How does a small protein hold on to a surface made of exposed β-strands and greasy side chains? A strand edge offers backbone hydrogen bonds, but those groups are already comfortable in water. A binder has to pair with them while also fitting its side chains to the surface alongside.

The target here is filamentous hemagglutinin from an unclassified Leptolyngbyaceae, possibly a single domain of it, and the binder is an 82-residue minibinder. Every structure and binding effect described here is a computed prediction, with nothing measured.

Target sequence: MQISASGFGGGLTAGVALTNGIASTRGILVQGNTPIGSSANFLYSNGVLRFDRDGTGSGAAVAIATFTGNPALSVNQISIVA

Starting binder: GGEEYYSPSMNLAFTIETKKGEPFIVLARAKTLKRAIRAALKLLAEKGGTKLYMNPFDIDEPADSVENIPVTIAELKAILAQ

Backbone model:
């Protein structure tokens, strides 16, 4: 579907859903600031979404979006376009 | 905005918030900008979005925070028309 792994790295594939807080070779949505595994992590806490291309690897996370009112965020609210 | 300078390797987070405060995110590379805009506008219309932002980010430049950059539907449609 939407993005190649080469576009973002870290196991992201268009049309493949993120996993929810479970280590995998796919991208992971984590409720918190602590990455899980070495694939791409989307870290969500206090209304701030961060992206960490290599998870527990040496790369640091980048804040990419903020949301008013600290709403809940789940995997089906994130779309990756190729 | 418009077709000003965007590096082909730059990443974009389109964020949408509905009237109820529900967040949605479309992630894309700058090289697929028009496809990403179509996806974001479709999602905005389908979910009844009232807030729309386009945040460029660079995976290699860590950041602890981000300020959402608002964009209008008209601005995005102008890019599509080019």
């Amino acid at each position: 579907m939407q993005i190649s792994a080469s576009g973002f790295g870290g196991g992201l594939t268009a049309g493949v859903a993120l996993t929810n807080g479970i280590a995998s070779t796919r991208g992971i949505l984590v409720q918190g600031n602590t990455p899980i595994g070495s694939s791409a992590n989307f870290l969500y806490s206090n209304g701030v979404l961060r992206f960490d291309r290599d998870g527990t690897g040496s790369g640091a996370a980048v804040a990419i979006a903020t949301f008013t009112g600290n709403p809940a965020l789940s995997v089906n609210q994130i779309s990756i376009v190729a | 905005g418009g077709e000003e300078y965007y590096s082909p390797s730059m990443n974009l987070a389109f964020t949408i918030e509905t009237k109820k405060g529900e967040p949605f995110i479309v992630l894309a590379r700058a090289k697929t900008l028009k496809r990403a805009i179509r996806a974001a506008l479709k999602l905005l219309a389908e979910k009844g979005g009232t807030k729309l932002y386009m945040n460029p980010f660079d995976i290699d430049e860590p950041a602890d925070s981000v300020e959402n950059i608002p964009v209008t539907i008209a601005e995005l449609k102008a890019i599509l028309a080019q």

In the starting model, the binder's second strand pairs with the target's Q77, S79 and V81. Its first strand lies over the target's F8, I64 and F67, while its third strand and the following loop run along target residues 60 to 66. Each step edits the current lead, which at first is this starting design.

The first step is I25L, in the binder's second strand. I25 packs against the target's L49, F67 and L73, and its backbone pairs with Q77 and S79. Given I25L, the model expects weaker binding, so isoleucine stays. Leucine keeps the backbone pairing but loses the packing, and the binder's N55 loses its hydrogen bond to target I64. The two side chains are isomers, so shape is the likely issue: isoleucine branches closer to the backbone, which suits a strand and apparently this patch.

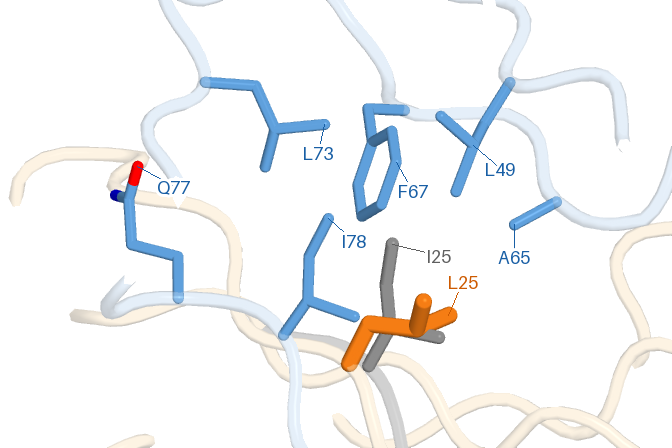
I25L near target L49, F67 and L73, with the old side chain in gray, the new one in orange and target residues in blue. Throughout, dashed lines are the polar contacts of just the one model drawn; the discussion ignores those that don't recur across predictions.

Next is N11F, in the first strand, where the binder's asparagine rests against target F8. Predicted affinity goes up, and this variant becomes the current lead. F11 also packs on F8, and the binder's L27 gains a contact with target F51. A nonpolar side chain is probably a better cover for an aromatic ring than an amide that would rather be in water.

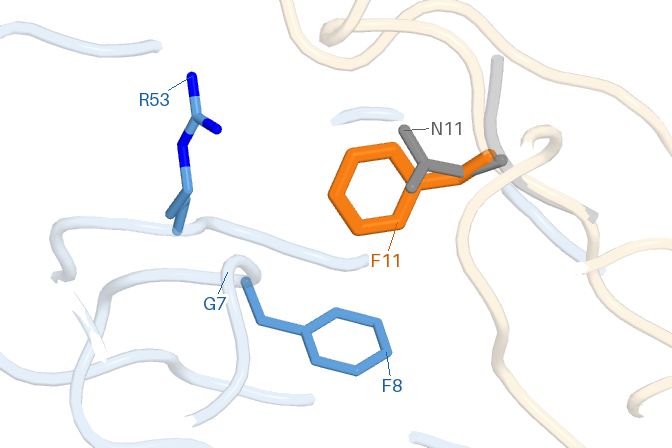
N11F beside target G7, F8 and R53.

T32E changes a binder loop residue that packs on A82, the last residue of the target sequence. Carrying T32E, the modelled complex looks less stable than the current lead, and the edit is dropped. Glutamate hardly reaches A82. Binder L27 picks up target I64, but contacts fall away between A13 and target I64, I25 and target L73, and V26 and target V81. The longer, charged side chain may shift how the binder sits.

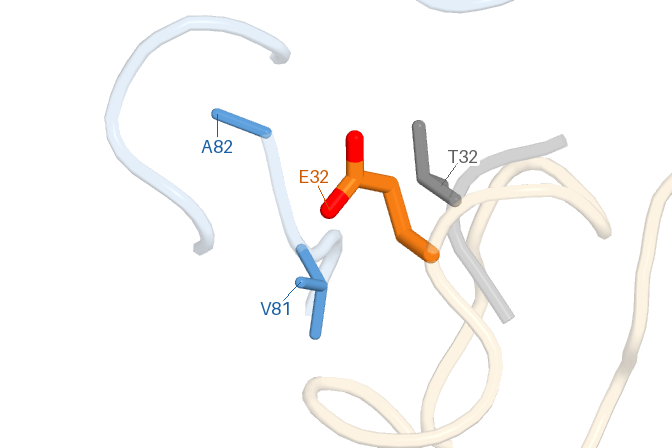
T32E near target V81 and A82.

S65Y puts a large aromatic in place of a binder loop serine that only grazes target A63. The model expects binding to be about the same, so the lead is unchanged. Tyrosine makes no more contact than serine does, and its extra surface seems to go unused.

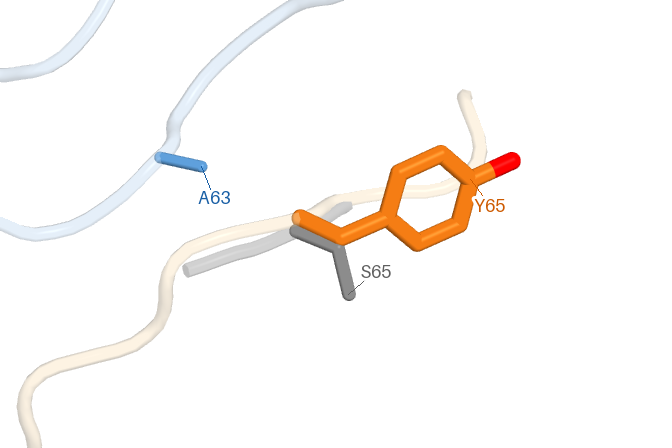
S65Y near target A63.

Further along that loop comes N68L. The binder's N68 hydrogen-bonds to both the backbone and the side chain of target T66. Predicted affinity is flat, and asparagine is kept. Leucine gives up those bonds and just brushes target I64, A65 and T66, while binder A13 and R35 lose their packing on target I64 and V81. Exposed hydrogen bonds often add little, since water can replace them, and that may be the case here.

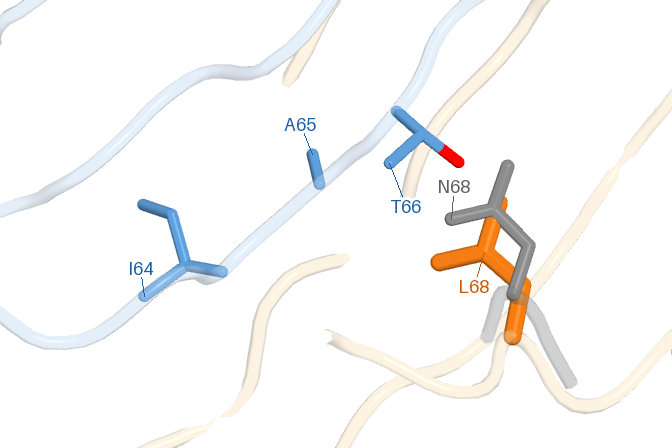
N68L alongside target I64, A65 and T66.

A13R returns to the first strand, where the binder's small alanine packs on target I64. With arginine there, the complex is predicted to be far less stable than the current lead, and the edit is discarded. The model cannot place this variant with confidence, so there are no new contacts to read. Most likely a long, charged side chain finds neither room nor a partner against this nonpolar surface.

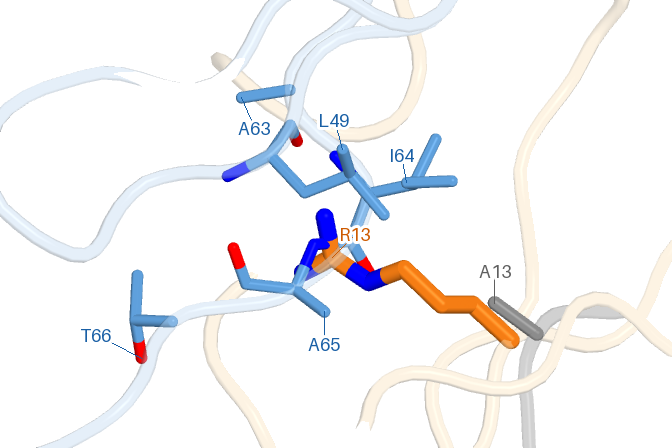
A13R laid onto the current lead's pose, with target L49, I64 and A65.

L27Q edits the second strand. The binder's L27 sits among target F8, F42, F51 and I80, and its backbone pairs with S79 and V81. Given L27Q, the model expects much weaker binding, so leucine stays. Again no reliable pose emerges. Glutamine is close to leucine in size, which points to polarity: an amide buried among these hydrocarbon side chains would shed its water and get little back.

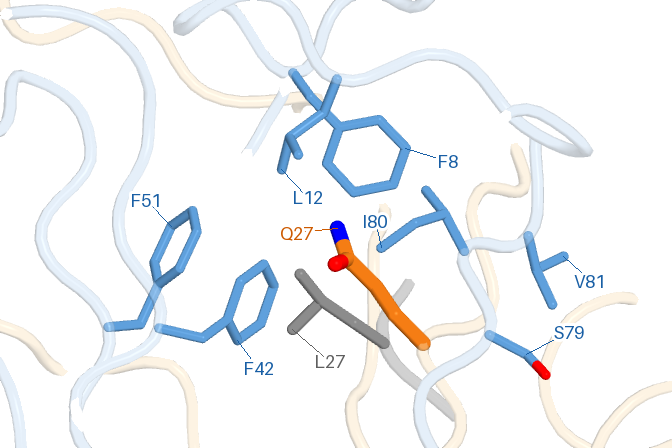
L27Q laid onto the current lead's pose, among target F8, F42, F51 and I80.

F11M swaps the binder's ring that packs on target F8 for a flexible, nonpolar chain. Predicted affinity holds level, and the lead keeps phenylalanine. Methionine touches target G7 as well as F8, while binder L27 loses its contact with F51. Taken with N11F, this suggests that position 11 benefits from nonpolar bulk, whether or not it is aromatic.

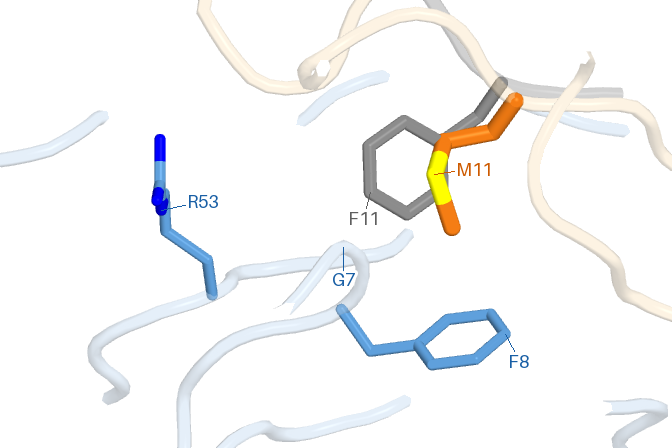
F11M beside target G7, F8 and R53.

E61S removes a negative charge from a binder loop position that barely meets target V62. The modelled complex appears as stable as the current lead, and the edit is not taken up. Serine is just as distant from V62, so the glutamate was probably contributing little.

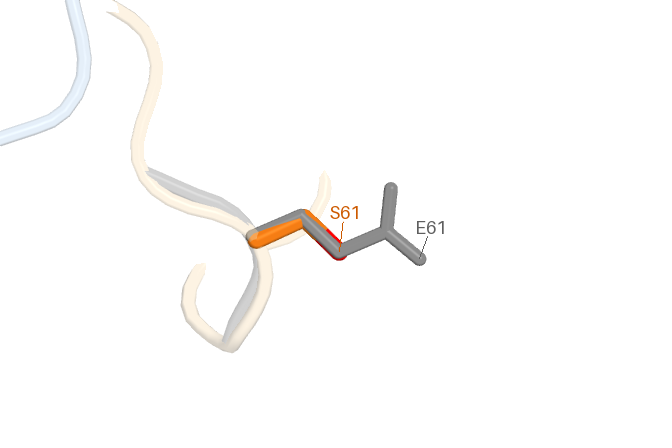
E61S, with no target residue close enough to be drawn.

E61K reverses the charge of that same glutamate at the fringe of target V62. The model expects essentially unaltered binding, and E61 remains. Lysine scarcely touches the target either. With negative, neutral and positive side chains all faring alike, this position probably faces mostly solvent.

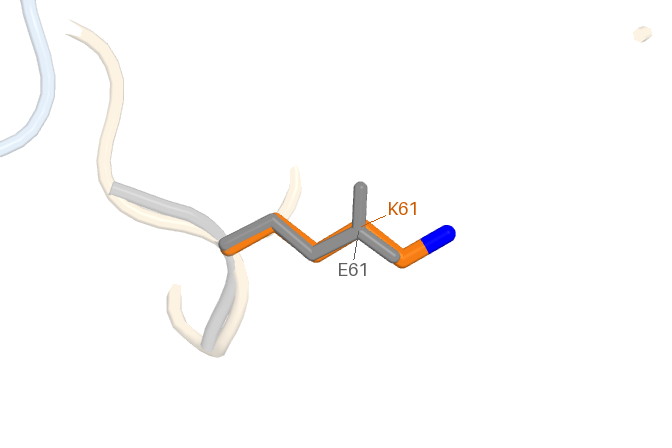
E61K, with no target residue near enough to appear.

L27V shortens the binder leucine that contacts target F8, F42, F51 and I80. Predicted affinity stays about where it was, and the lead retains L27. Valine keeps the backbone pairing with S79 and V81, but of the side-chain partners only F42 is left. Its preference for strands may offset the lost packing. Set beside L27Q, the result implies that being nonpolar matters more here than filling the whole pocket.

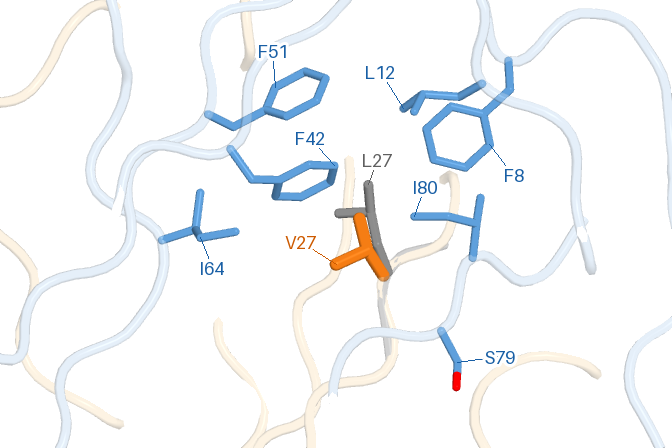
L27V among target F8, F42, F51 and I80.

T15A trims a first-strand threonine of the binder that packs on target F67. Carrying T15A, the complex is predicted to be more stable, and it becomes the current lead, now N11F+T15A. Alanine still packs on F67. Elsewhere, binder A28 replaces V26 against target V81, and I25 loses target L73. These contacts do not clearly explain the gain, though removing a hydroxyl and some bulk may let the strand settle more comfortably against the ring.

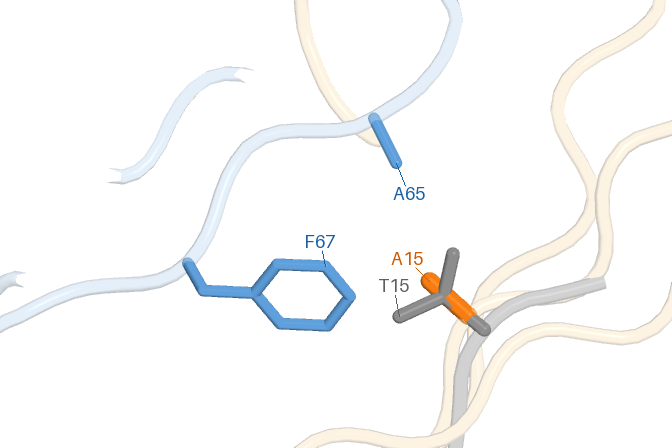
T15A next to target A65 and F67.

A63T alters a binder loop residue whose backbone pairs with the target's A61 and the target's own A63. The model expects no real change in binding, so alanine stays. Threonine preserves the pairing and adds a hydrogen bond to the backbone of target A63. The main chain seems to do the work here, and the extra bond may only replace one to water.

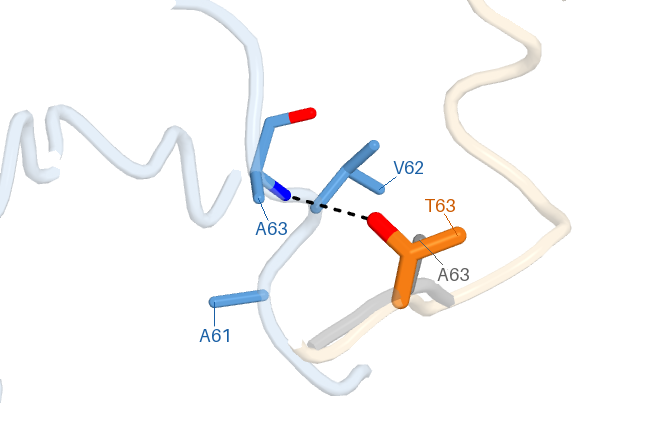
Binder edit A63T beside target A61, V62 and A63.

R35V falls in the binder's helix, where arginine packs on target V81 and hydrogen-bonds to the backbone of A82. Predicted affinity is level with the current lead, which keeps R35. Valine is only lightly in touch with either residue. However, binder T32 now packs on and hydrogen-bonds to A82, and V26 takes over from A28 against V81. Neighbors may be making up for the arginine.

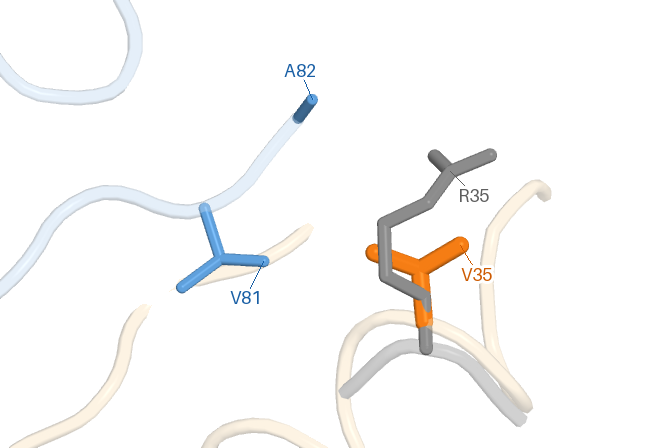
R35V near target V81 and A82.

I59P changes a binder loop residue just after the third strand, where isoleucine packs on target F51 and R53. With proline, the modelled complex appears more stable, and N11F+T15A+I59P becomes the current lead. P59 keeps both partners, and binder F11 now reaches F51. V26 regains target V81 as A28 and R35 let go of it, and binder D64 loses a backbone hydrogen bond to target R50. Proline restricts the backbone, so it may hold the loop in a shape that fits while leaving room for F11.

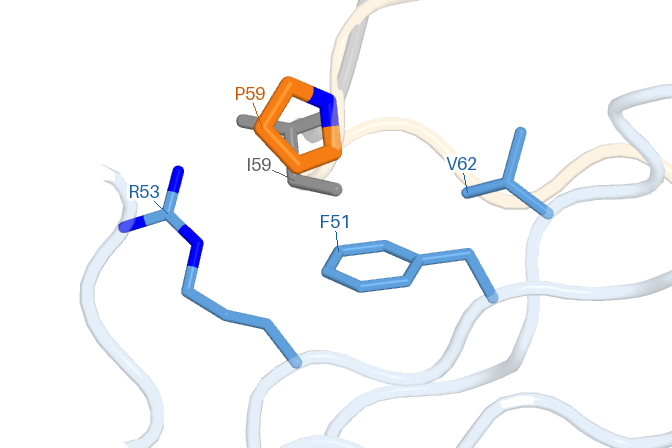
I59P with target F51, R53 and V62.

N55H is in the binder's third strand, where asparagine hydrogen-bonds to the backbone of target I64. Given N55H, the model expects binding much like the current lead's, and the edit is left out. Histidine packs on I64 instead, and binder R35 gains packing on target A82. The trade of a hydrogen bond for packing appears to come out even.

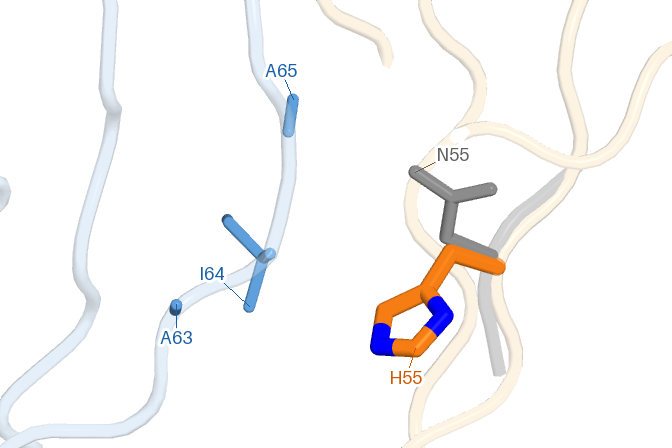
N55H alongside target A63, I64 and A65.

The best design overall is N11F+T15A+I59P. It is predicted to bind far better than the starting design, and its interface is modelled with confidence.

Final binder: GGEEYYSPSMFLAFAIETKKGEPFIVLARAKTLKRAIRAALKLLAEKGGTKLYMNPFDPDEPADSVENIPVTIAELKAILAQ

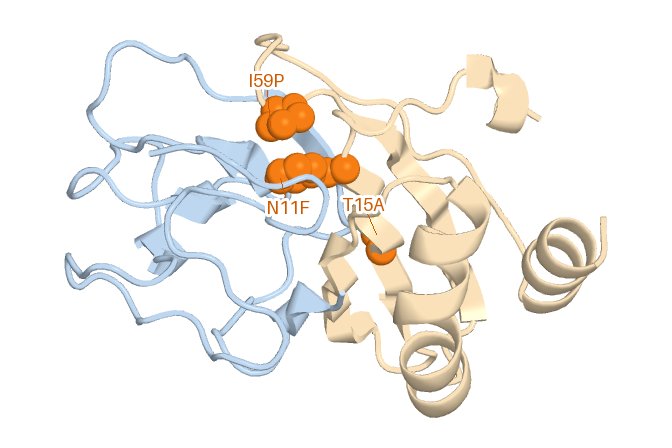
The final complex, with the target in pale blue, the binder in pale orange and the side chains that differ from the start as orange spheres.

So what does this target want? The predictions favor a binder that pairs its backbone with target Q77, S79 and V81 and covers the adjoining nonpolar surface with well-fitted side chains. On the pairing strand, binder position 25 prefers isoleucine to leucine against target L49 and F67. Position 27 calls for a hydrophobic residue facing target F42, with leucine and valine both serving.

On the first strand, the predictions favor a large nonpolar residue at 11, phenylalanine or methionine, over target F8. They favor small ones at 13 and 15, with alanine against target I64 and F67. In the loop, proline at binder position 59 suits target F51 and R53, next to the untested salt bridge from binder D60 to R53.

The edits to avoid are those that put charge and bulk at binder position 13 or a polar group at 27, which carry the largest predicted penalties, and glutamate at 32 also costs something. At binder positions 35, 55, 61, 63, 65 and 68, the substitutions tried make little predicted difference, even when they add or remove a hydrogen bond. The predictions reward the fit over the target's hydrophobic face more than changes around its rim.